Researcher: The starting design is a nanobody against the DUF6881 domain-containing protein from Naumannella halotolerans.

Target: MAKANHYIRVRWIHEYEELPVELYSELDSQGWELRKVEVFAGGRSQAADAYGGAGDTRLGGEPVLPIDEIALDPQFKPEFVDRREFEDAWRCARRSVARWAS

Nanobody: QVQLQESGGGLVQAGGSLRLSCAASGRTSSIKASGWFRQAPGKEREFVAAIYVIIQTTKYVDSVKGRFTISRDNSKNTVYLEMNSLKPEDTAVYYCGALTKSGVNIPRPGSYDYWGQGTQVTVSS

Backbone model:
């Protein structure tokens, strides 16, 4: 049974500008985050990896739950995504954060 | 239904470090977010840091960014606050809170259903 990295996107339904509205995660076979992108209202995004992250964004300190368990809370709308979709979000966040930070 | 117990407070010199712990017991599966708040004498209780359990988003008040780190160990039902580069202004009673409702503002103390009794942190100059 091969266990490869996988990717999820979680839409987060809320009204607060300081919290992300979408999260992308690259996960290992045990559910640990390897990379993460948080997307905020208005399109601003922040990336994190093992070395740290922009703003408040950091990798989680425990495995991410299976998406069917995340979905039990209706404020979250998780789905699997492919690597290409994740890499697009990652690249966008890396460029966006650099312009904001200066 | 949730009980919280803080520990790890104490007296430390400016520039020092402390790690606070918040052990949760009871119906811990109902916890959606955990937060640290602090209250200095004569001041209102203020937000310090929070972490959502499900999606592990973290939030910090600006004055502690880069110095404090919130983390969670689900196997121990414990949330930590690593405090580095401590300043006299960080002196306060630190409270751990647990939030069990969806769709609430985690910097607001009123969003939290359960609280610990607090642990004193004193940073001497």
């Amino acid at each position: 049974m091969a266990k490869a990295n996988h990717y999820i996107r979680v839409r987060w339904i809320h009204e607060y500008e300081e919290l992300p509205v979408e999260l992308y995660s690259e996960l290992d076979s045990q559910g640990w985050e390897l990379r993460k992108v948080e997307v905020f209202a208005g399109g601003r995004s922040q990336a994190a990896d093992a070395y740290g992250g922009a703003g408040d964004t950091r990798l989680g300190g425990e495995p991410v739950l299976p998406i069917d368990e995340i979905a039990l809370d209706p404020q979250f709308k998780p789905e699997f995504v492919d690597r290409r979709e994740f890499e697009d979000a990652w690249r966008c966040a890396r460029r966006s954060v650099a312009r904001w930070a200066s | 239904q949730v009980q919280l117990q803080e520990s790890g407070g104490g007296l430390v010199q400016a520039g020092g470090s402390l790690r606070l712990s918040c052990a949760a017991s009871g119906r811990t599966s109902s916890i959606k977010a955990s937060g640290w708040f602090r209250q200095a004498p004569g001041k209102e209780r203020e937000f310090v840091a929070a972490i959502y359990v499900i999606i592990q988003t973290t939030k910090y008040v600006d004055s502690v960014k880069g110095r404090f780190t919130i983390s969670r160990d689900n196997s121990k039902n414990t949330v930590y606050l690593e405090m580095n580069s401590l300043k006299p202004e960080d002196t306060a009673v630190y409270y751990c809170g647990a939030l069990t409702k969806s769709g609430v503002n985690i910097p607001r103390p009123g969003s939290y259903d359960y609280w610990g009794q607090g642990t004193q942190v004193t940073v001497s100059s």

How does it sit?

Modeller: Numbering each chain sequentially, rather than by an antibody scheme, CDR2 lies against the target's Trp12, Leu23 and Phe76. CDR1, CDR3 and framework residues touch the surrounding loops. All structures and binding effects here are computed estimates, not measurements. Each candidate is compared with the reference, the best design so far.

Researcher: Binder Thr57 touches target Trp12 and Pro20 and hydrogen-bonds to Glu38, while Thr58 bonds to target Asp56's backbone. Does changing threonine 57 to aspartate and threonine 58 to alanine lose affinity?

Modeller: Yes, predicted affinity falls, and no reliable pose emerges. A carboxylate beside target Glu38 may be repelled, though either change could be responsible.

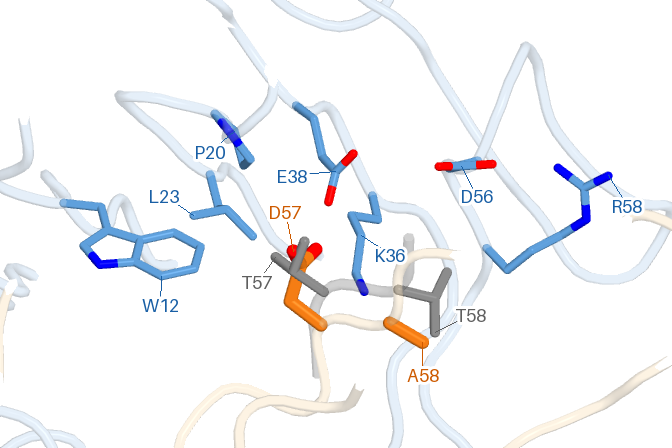
Threonine 57 to aspartate and threonine 58 to alanine near target Trp12, Glu38 and Asp56, with old side chains gray, new ones orange and target residues blue. In every panel, a dashed line is a polar contact in that particular model; only those that persist from model to model count as bonds in the text.

Researcher: Binder Gln56 contacts target Lys36 and the Gly60–Glu62 loop, and Ile106 touches target Leu19. Do glutamine 56 to aspartate and isoleucine 106 to methionine gain affinity?

Modeller: No, predicted affinity is about level. The aspartate keeps target Gly60 and Gly61, and the methionine only grazes Leu19, so the lost contacts seem dispensable.

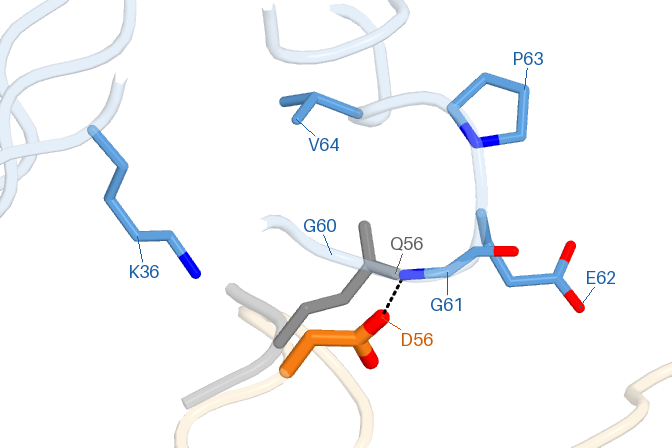
Glutamine 56 to aspartate beside target Lys36 and Gly60–Glu62.

Researcher: Binder Ile55 rests against target Trp12, Leu23 and Phe76. Is complex formation favoured or disfavoured by isoleucine 55 to threonine?

Modeller: Neither, in the prediction. However, the binder docks differently, with the threonine against target Tyr16, so this says little about the original site.

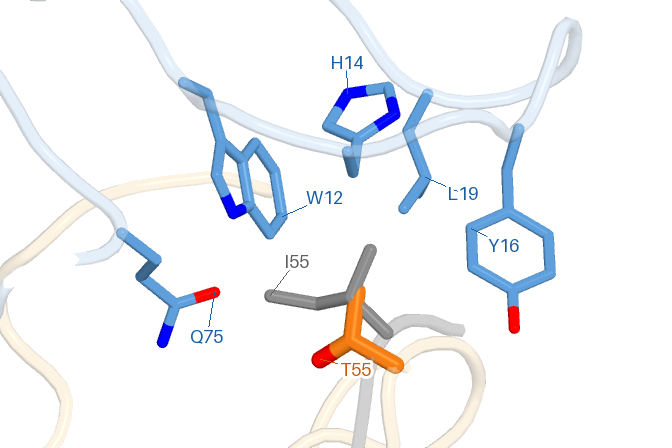
Isoleucine 55 to threonine near target Trp12 and Tyr16, with the old binder superimposed on the new pose.

Researcher: If that same hydrophobic contact came from changing isoleucine 55 to phenylalanine, would binding strengthen?

Modeller: No, it is expected to weaken. The ring reaches target Val10 and Ile70 and keeps Leu23 and Phe76, but leaves Trp12. It may fit the site's shape poorly.

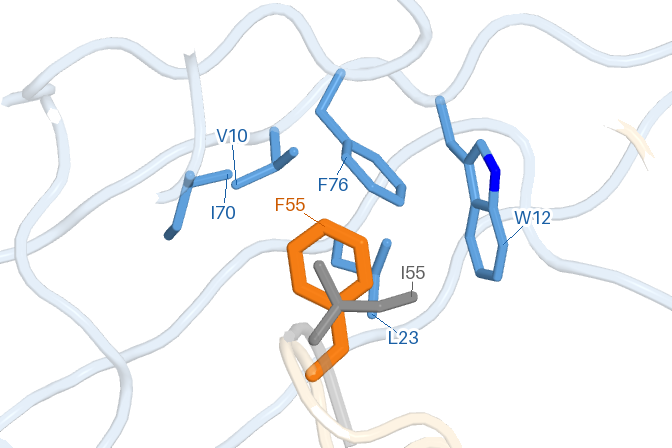
Isoleucine 55 to phenylalanine among target Val10, Trp12, Leu23, Ile70 and Phe76.

Researcher: In CDR3, Gly103's backbone bonds to target Gln75, and Val104 brushes target Tyr16. Predict the outcome of glycine 103 to glutamine with valine 104 to methionine.

Modeller: Complex formation is predicted to be essentially unaffected. The methionine meets target Trp12, Tyr16, Leu19 and Gln75, but the glutamine finds no lasting partner. Gains and losses may cancel.

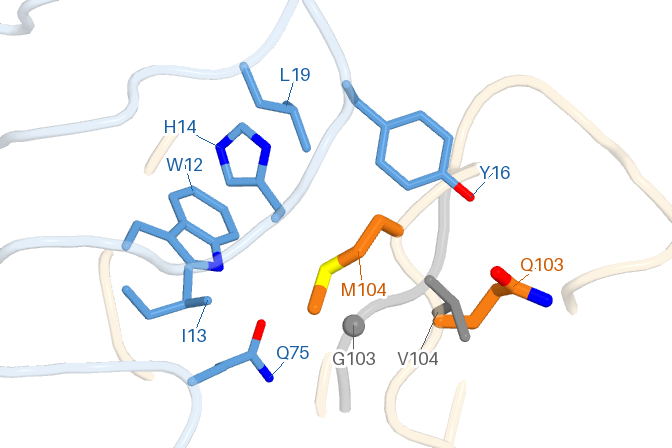
Glycine 103 to glutamine and valine 104 to methionine near target Trp12, Tyr16, Leu19 and Gln75.

Researcher: Lys32 in CDR1 forms a salt bridge with target Asp73. Does lysine 32 to glycine lose affinity?

Modeller: No, predicted affinity is preserved. The bridge disappears, suggesting it contributes little, as is common where water competes for the charges.

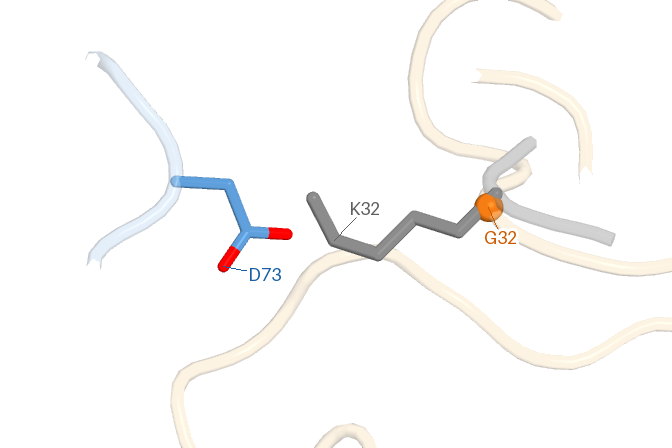
Lysine 32 to glycine opposite target Asp73.

Researcher: Binder Tyr52 lies against target Trp12, and Asn105 against target Tyr16. Do tyrosine 52 to phenylalanine and asparagine 105 to aspartate gain affinity?

Modeller: Yes, predicted affinity improves, making this the reference. Phe52 adds target Leu19, which plausibly suits a ring without a hydroxyl. Asp105 adds a backbone hydrogen bond to target Tyr16, despite sitting near the like-charged Glu18. Either change could account for the gain.

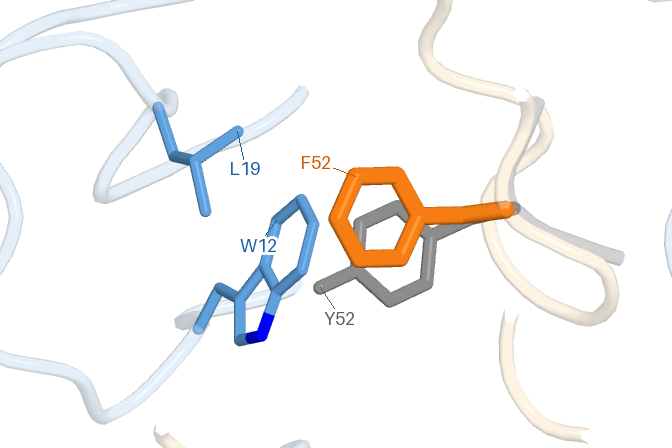
Tyrosine 52 to phenylalanine beside target Trp12 and Leu19.

Researcher: Returning to the bridge with target Asp73, is complex formation favoured by lysine 32 to arginine?

Modeller: It is predicted to be disfavoured. The bridge survives, but binder Lys59 and Ser102 lose contacts elsewhere. The bulkier group may shift the binder, though the local contacts offer no explanation.

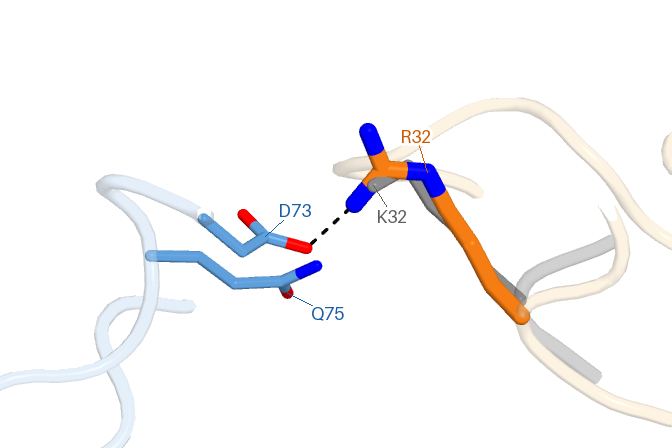
Lysine 32 to arginine near target Asp73 and Gln75.

Researcher: Binder Thr57 still contacts target Trp12, Pro20 and Glu38, and Thr58 target Asp56. Would threonine 57 to serine with threonine 58 to alanine strengthen binding?

Modeller: No, modelled binding weakens. Serine keeps the bond to target Glu38 but loses Trp12 and Pro20, probably for lack of a methyl group. Alanine gives up the bond to target Asp56, so the cause is uncertain.

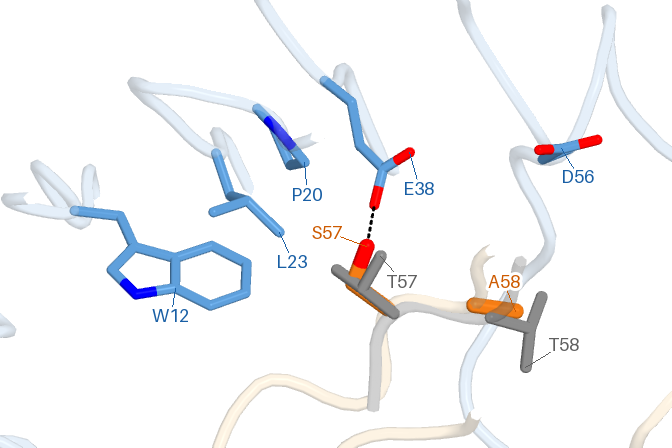
Threonine 57 to serine and threonine 58 to alanine near target Trp12, Pro20, Glu38 and Asp56.

Researcher: Predict the outcome of threonine 58 to methionine alone, at the position that bonds to target Asp56's backbone.

Modeller: Complex formation is predicted to be favoured, and this becomes the reference. Met58 lies against target Arg58, and binder Gln56 recovers a backbone bond to target Lys36. Packing along the arginine's long side chain apparently outweighs the lost hydrogen bond.

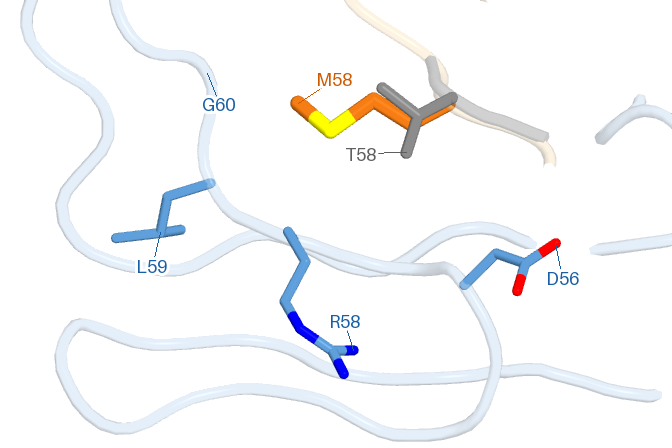
Threonine 58 to methionine beside target Asp56 and Arg58.

Researcher: Binder Phe52 touches target Trp12 and Leu19. Does phenylalanine 52 to leucine lose affinity?

Modeller: Yes, predicted affinity drops sharply. Leucine keeps target Trp12 but misses Leu19. Hydrophobicity alone seems insufficient without the ring's breadth.

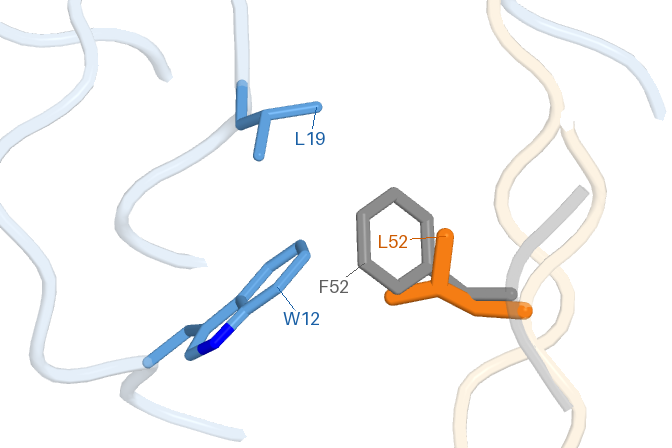
Phenylalanine 52 to leucine beside target Trp12 and Leu19.

Researcher: Binder Lys32 pairs with target Asp73, and Thr57 meets target Trp12, Pro20 and Glu38. Do lysine 32 to arginine and threonine 57 to serine together gain affinity?

Modeller: No, they reduce predicted affinity. Both polar links persist, but serine loses target Pro20, and binder Met58 leaves target Arg58. Arginine alone was already unfavourable, so serine's share is unclear.

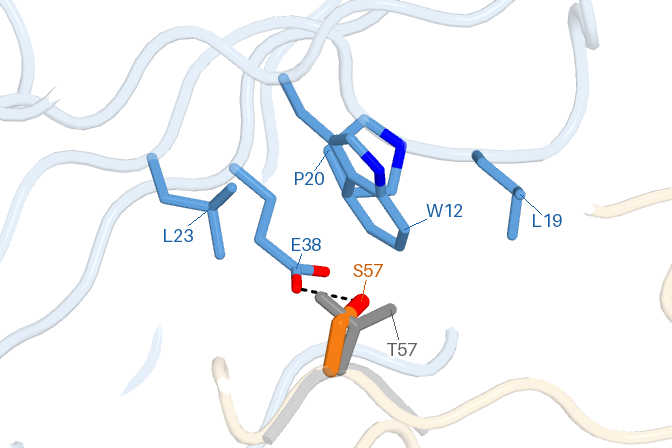
Threonine 57 to serine near target Trp12, Pro20 and Glu38.

Researcher: Binder Ile55 now contacts target Val10, Leu23 and Phe76. Is complex formation favoured or disfavoured by isoleucine 55 to leucine?

Modeller: Favoured, by prediction, so Leu55 joins the reference. It keeps all three and adds target Trp12 and a backbone bond to Lys36. Branching further from the backbone likely improves the fit without extra bulk.

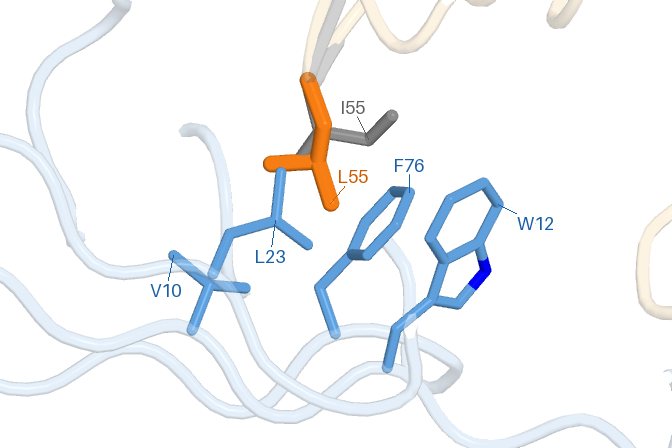
Isoleucine 55 to leucine among target Val10, Trp12, Leu23 and Phe76.

Researcher: Binder Phe52 spans target Trp12 and Leu19, and Lys59 forms a salt bridge with target Glu18. Would phenylalanine 52 to asparagine with lysine 59 to glutamine strengthen binding?

Modeller: No, it is expected to weaken greatly. Asparagine only skims target Trp12 and Phe76, and glutamine touches Leu19 instead of Glu18. Losing the ring and the charge pair could both matter.

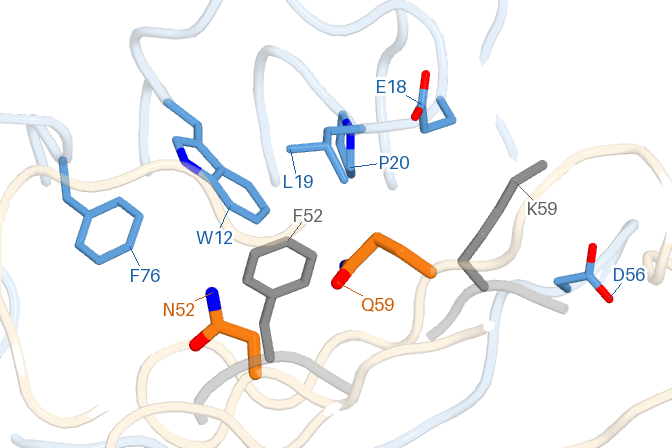
Phenylalanine 52 to asparagine and lysine 59 to glutamine near target Trp12, Glu18 and Leu19.

Researcher: Binder Leu55 sits among target Val10, Trp12, Leu23 and Phe76, and Thr57 bonds to target Glu38. Predict the outcome of leucine 55 to tryptophan with threonine 57 to valine.

Modeller: Complex formation is predicted to be strongly disfavoured. Tryptophan reaches target Ile8, Val64 and Ile70 but abandons Trp12, Phe76 and Lys36, suggesting it is too large. Valine also drops the Glu38 bond.

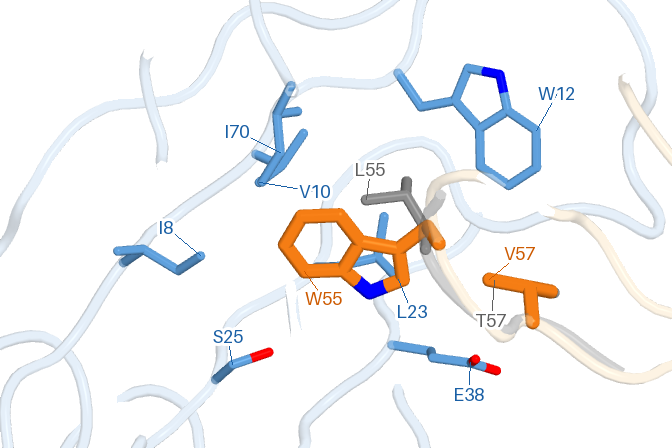
Leucine 55 to tryptophan and threonine 57 to valine near target Val10, Trp12, Leu23 and Glu38.

Researcher: Does phenylalanine 52 to asparagine alone, replacing the ring against target Trp12 and Leu19, lose affinity?

Modeller: Yes, predicted affinity is lost. The small polar group makes only glancing contact with target Trp12 and Phe76. The decline is milder than when position 59 also changed, suggesting binder Lys59 contributes.

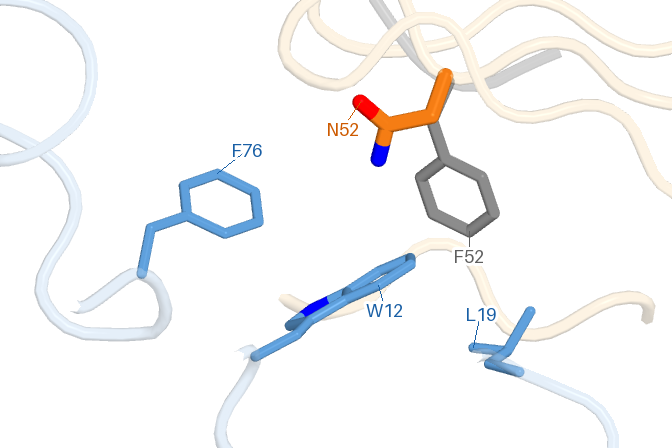
Phenylalanine 52 to asparagine near target Trp12, Leu19 and Phe76.

Researcher: Binder Thr57 contacts target Trp12, Pro20 and Glu38, while Asp113 in CDR3 has no stable partner. Do threonine 57 to valine and aspartate 113 to threonine gain affinity?

Modeller: No, predicted affinity barely moves. Valine keeps target Trp12 and Pro20 without bonding to Glu38, and position 113 stays free. Shape seems to matter more than the hydroxyl, which points to tryptophan as the likelier cause of the earlier loss.

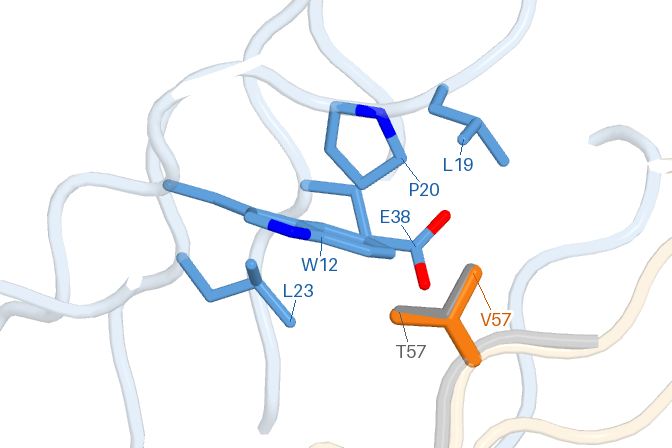
Threonine 57 to valine near target Trp12, Pro20 and Glu38.

Researcher: Binder Gln56 contacts target Lys36 and Gly60–Glu62, while Lys101 in CDR3 makes no lasting contact. Is complex formation favoured by glutamine 56 to asparagine with lysine 101 to threonine?

Modeller: The prediction is roughly neutral. Asparagine keeps target Gly60 and a bond to Glu62's backbone, and position 101 remains unengaged. This loop seems to accept shorter polar partners.

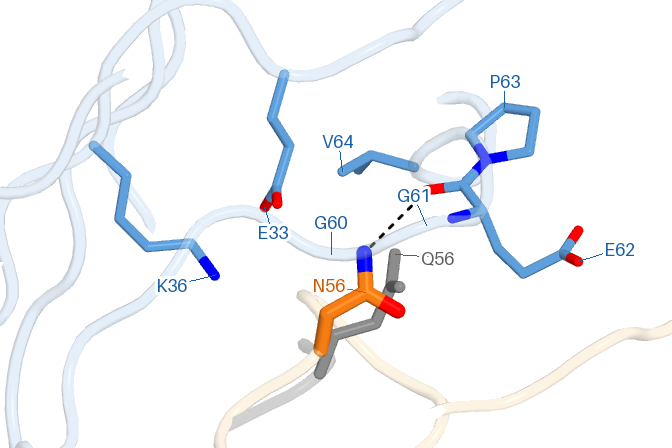
Glutamine 56 to asparagine beside target Lys36 and Gly60–Glu62.

Researcher: Which design is best overall?

Modeller: The one carrying Phe52, Leu55, Met58 and Asp105. It has a confidently modelled interface and is predicted to bind far better than the start.

Its sequence: QVQLQESGGGLVQAGGSLRLSCAASGRTSSIKASGWFRQAPGKEREFVAAIFVILQTMKYVDSVKGRFTISRDNSKNTVYLEMNSLKPEDTAVYYCGALTKSGVDIPRPGSYDYWGQGTQVTVSS

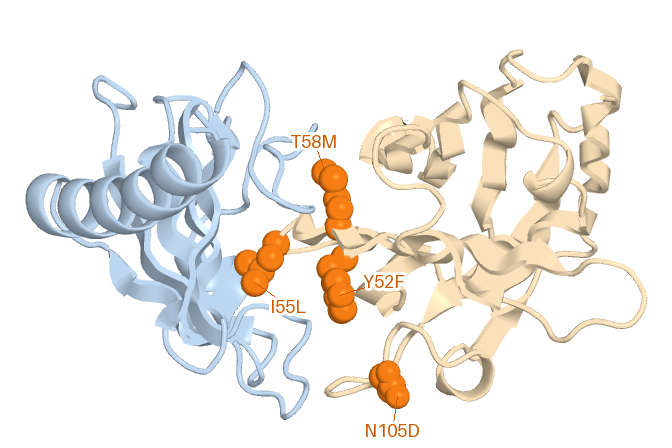
The final complex, with the target pale blue, the binder pale orange and the changed side chains as orange spheres.

Researcher: What does this target want from a binder?

Modeller: The predictions favour well-fitted CDR2 packing around target Trp12. That means an aromatic ring at binder position 52 spanning target Trp12 and Leu19, leucine at 55 against target Val10, Leu23 and Phe76, and methionine at 58 along target Arg58. Position 57 suits threonine or valine against target Pro20, and lysine at 59 probably helps opposite target Glu18. Aspartate at 105 is compatible, though never tested alone, and position 56 tolerates shorter polar residues.

The predictions argue against losing the ring at 52, aromatic bulk at 55 and arginine at 32. Less certainly, they also discourage serine or aspartate at 57.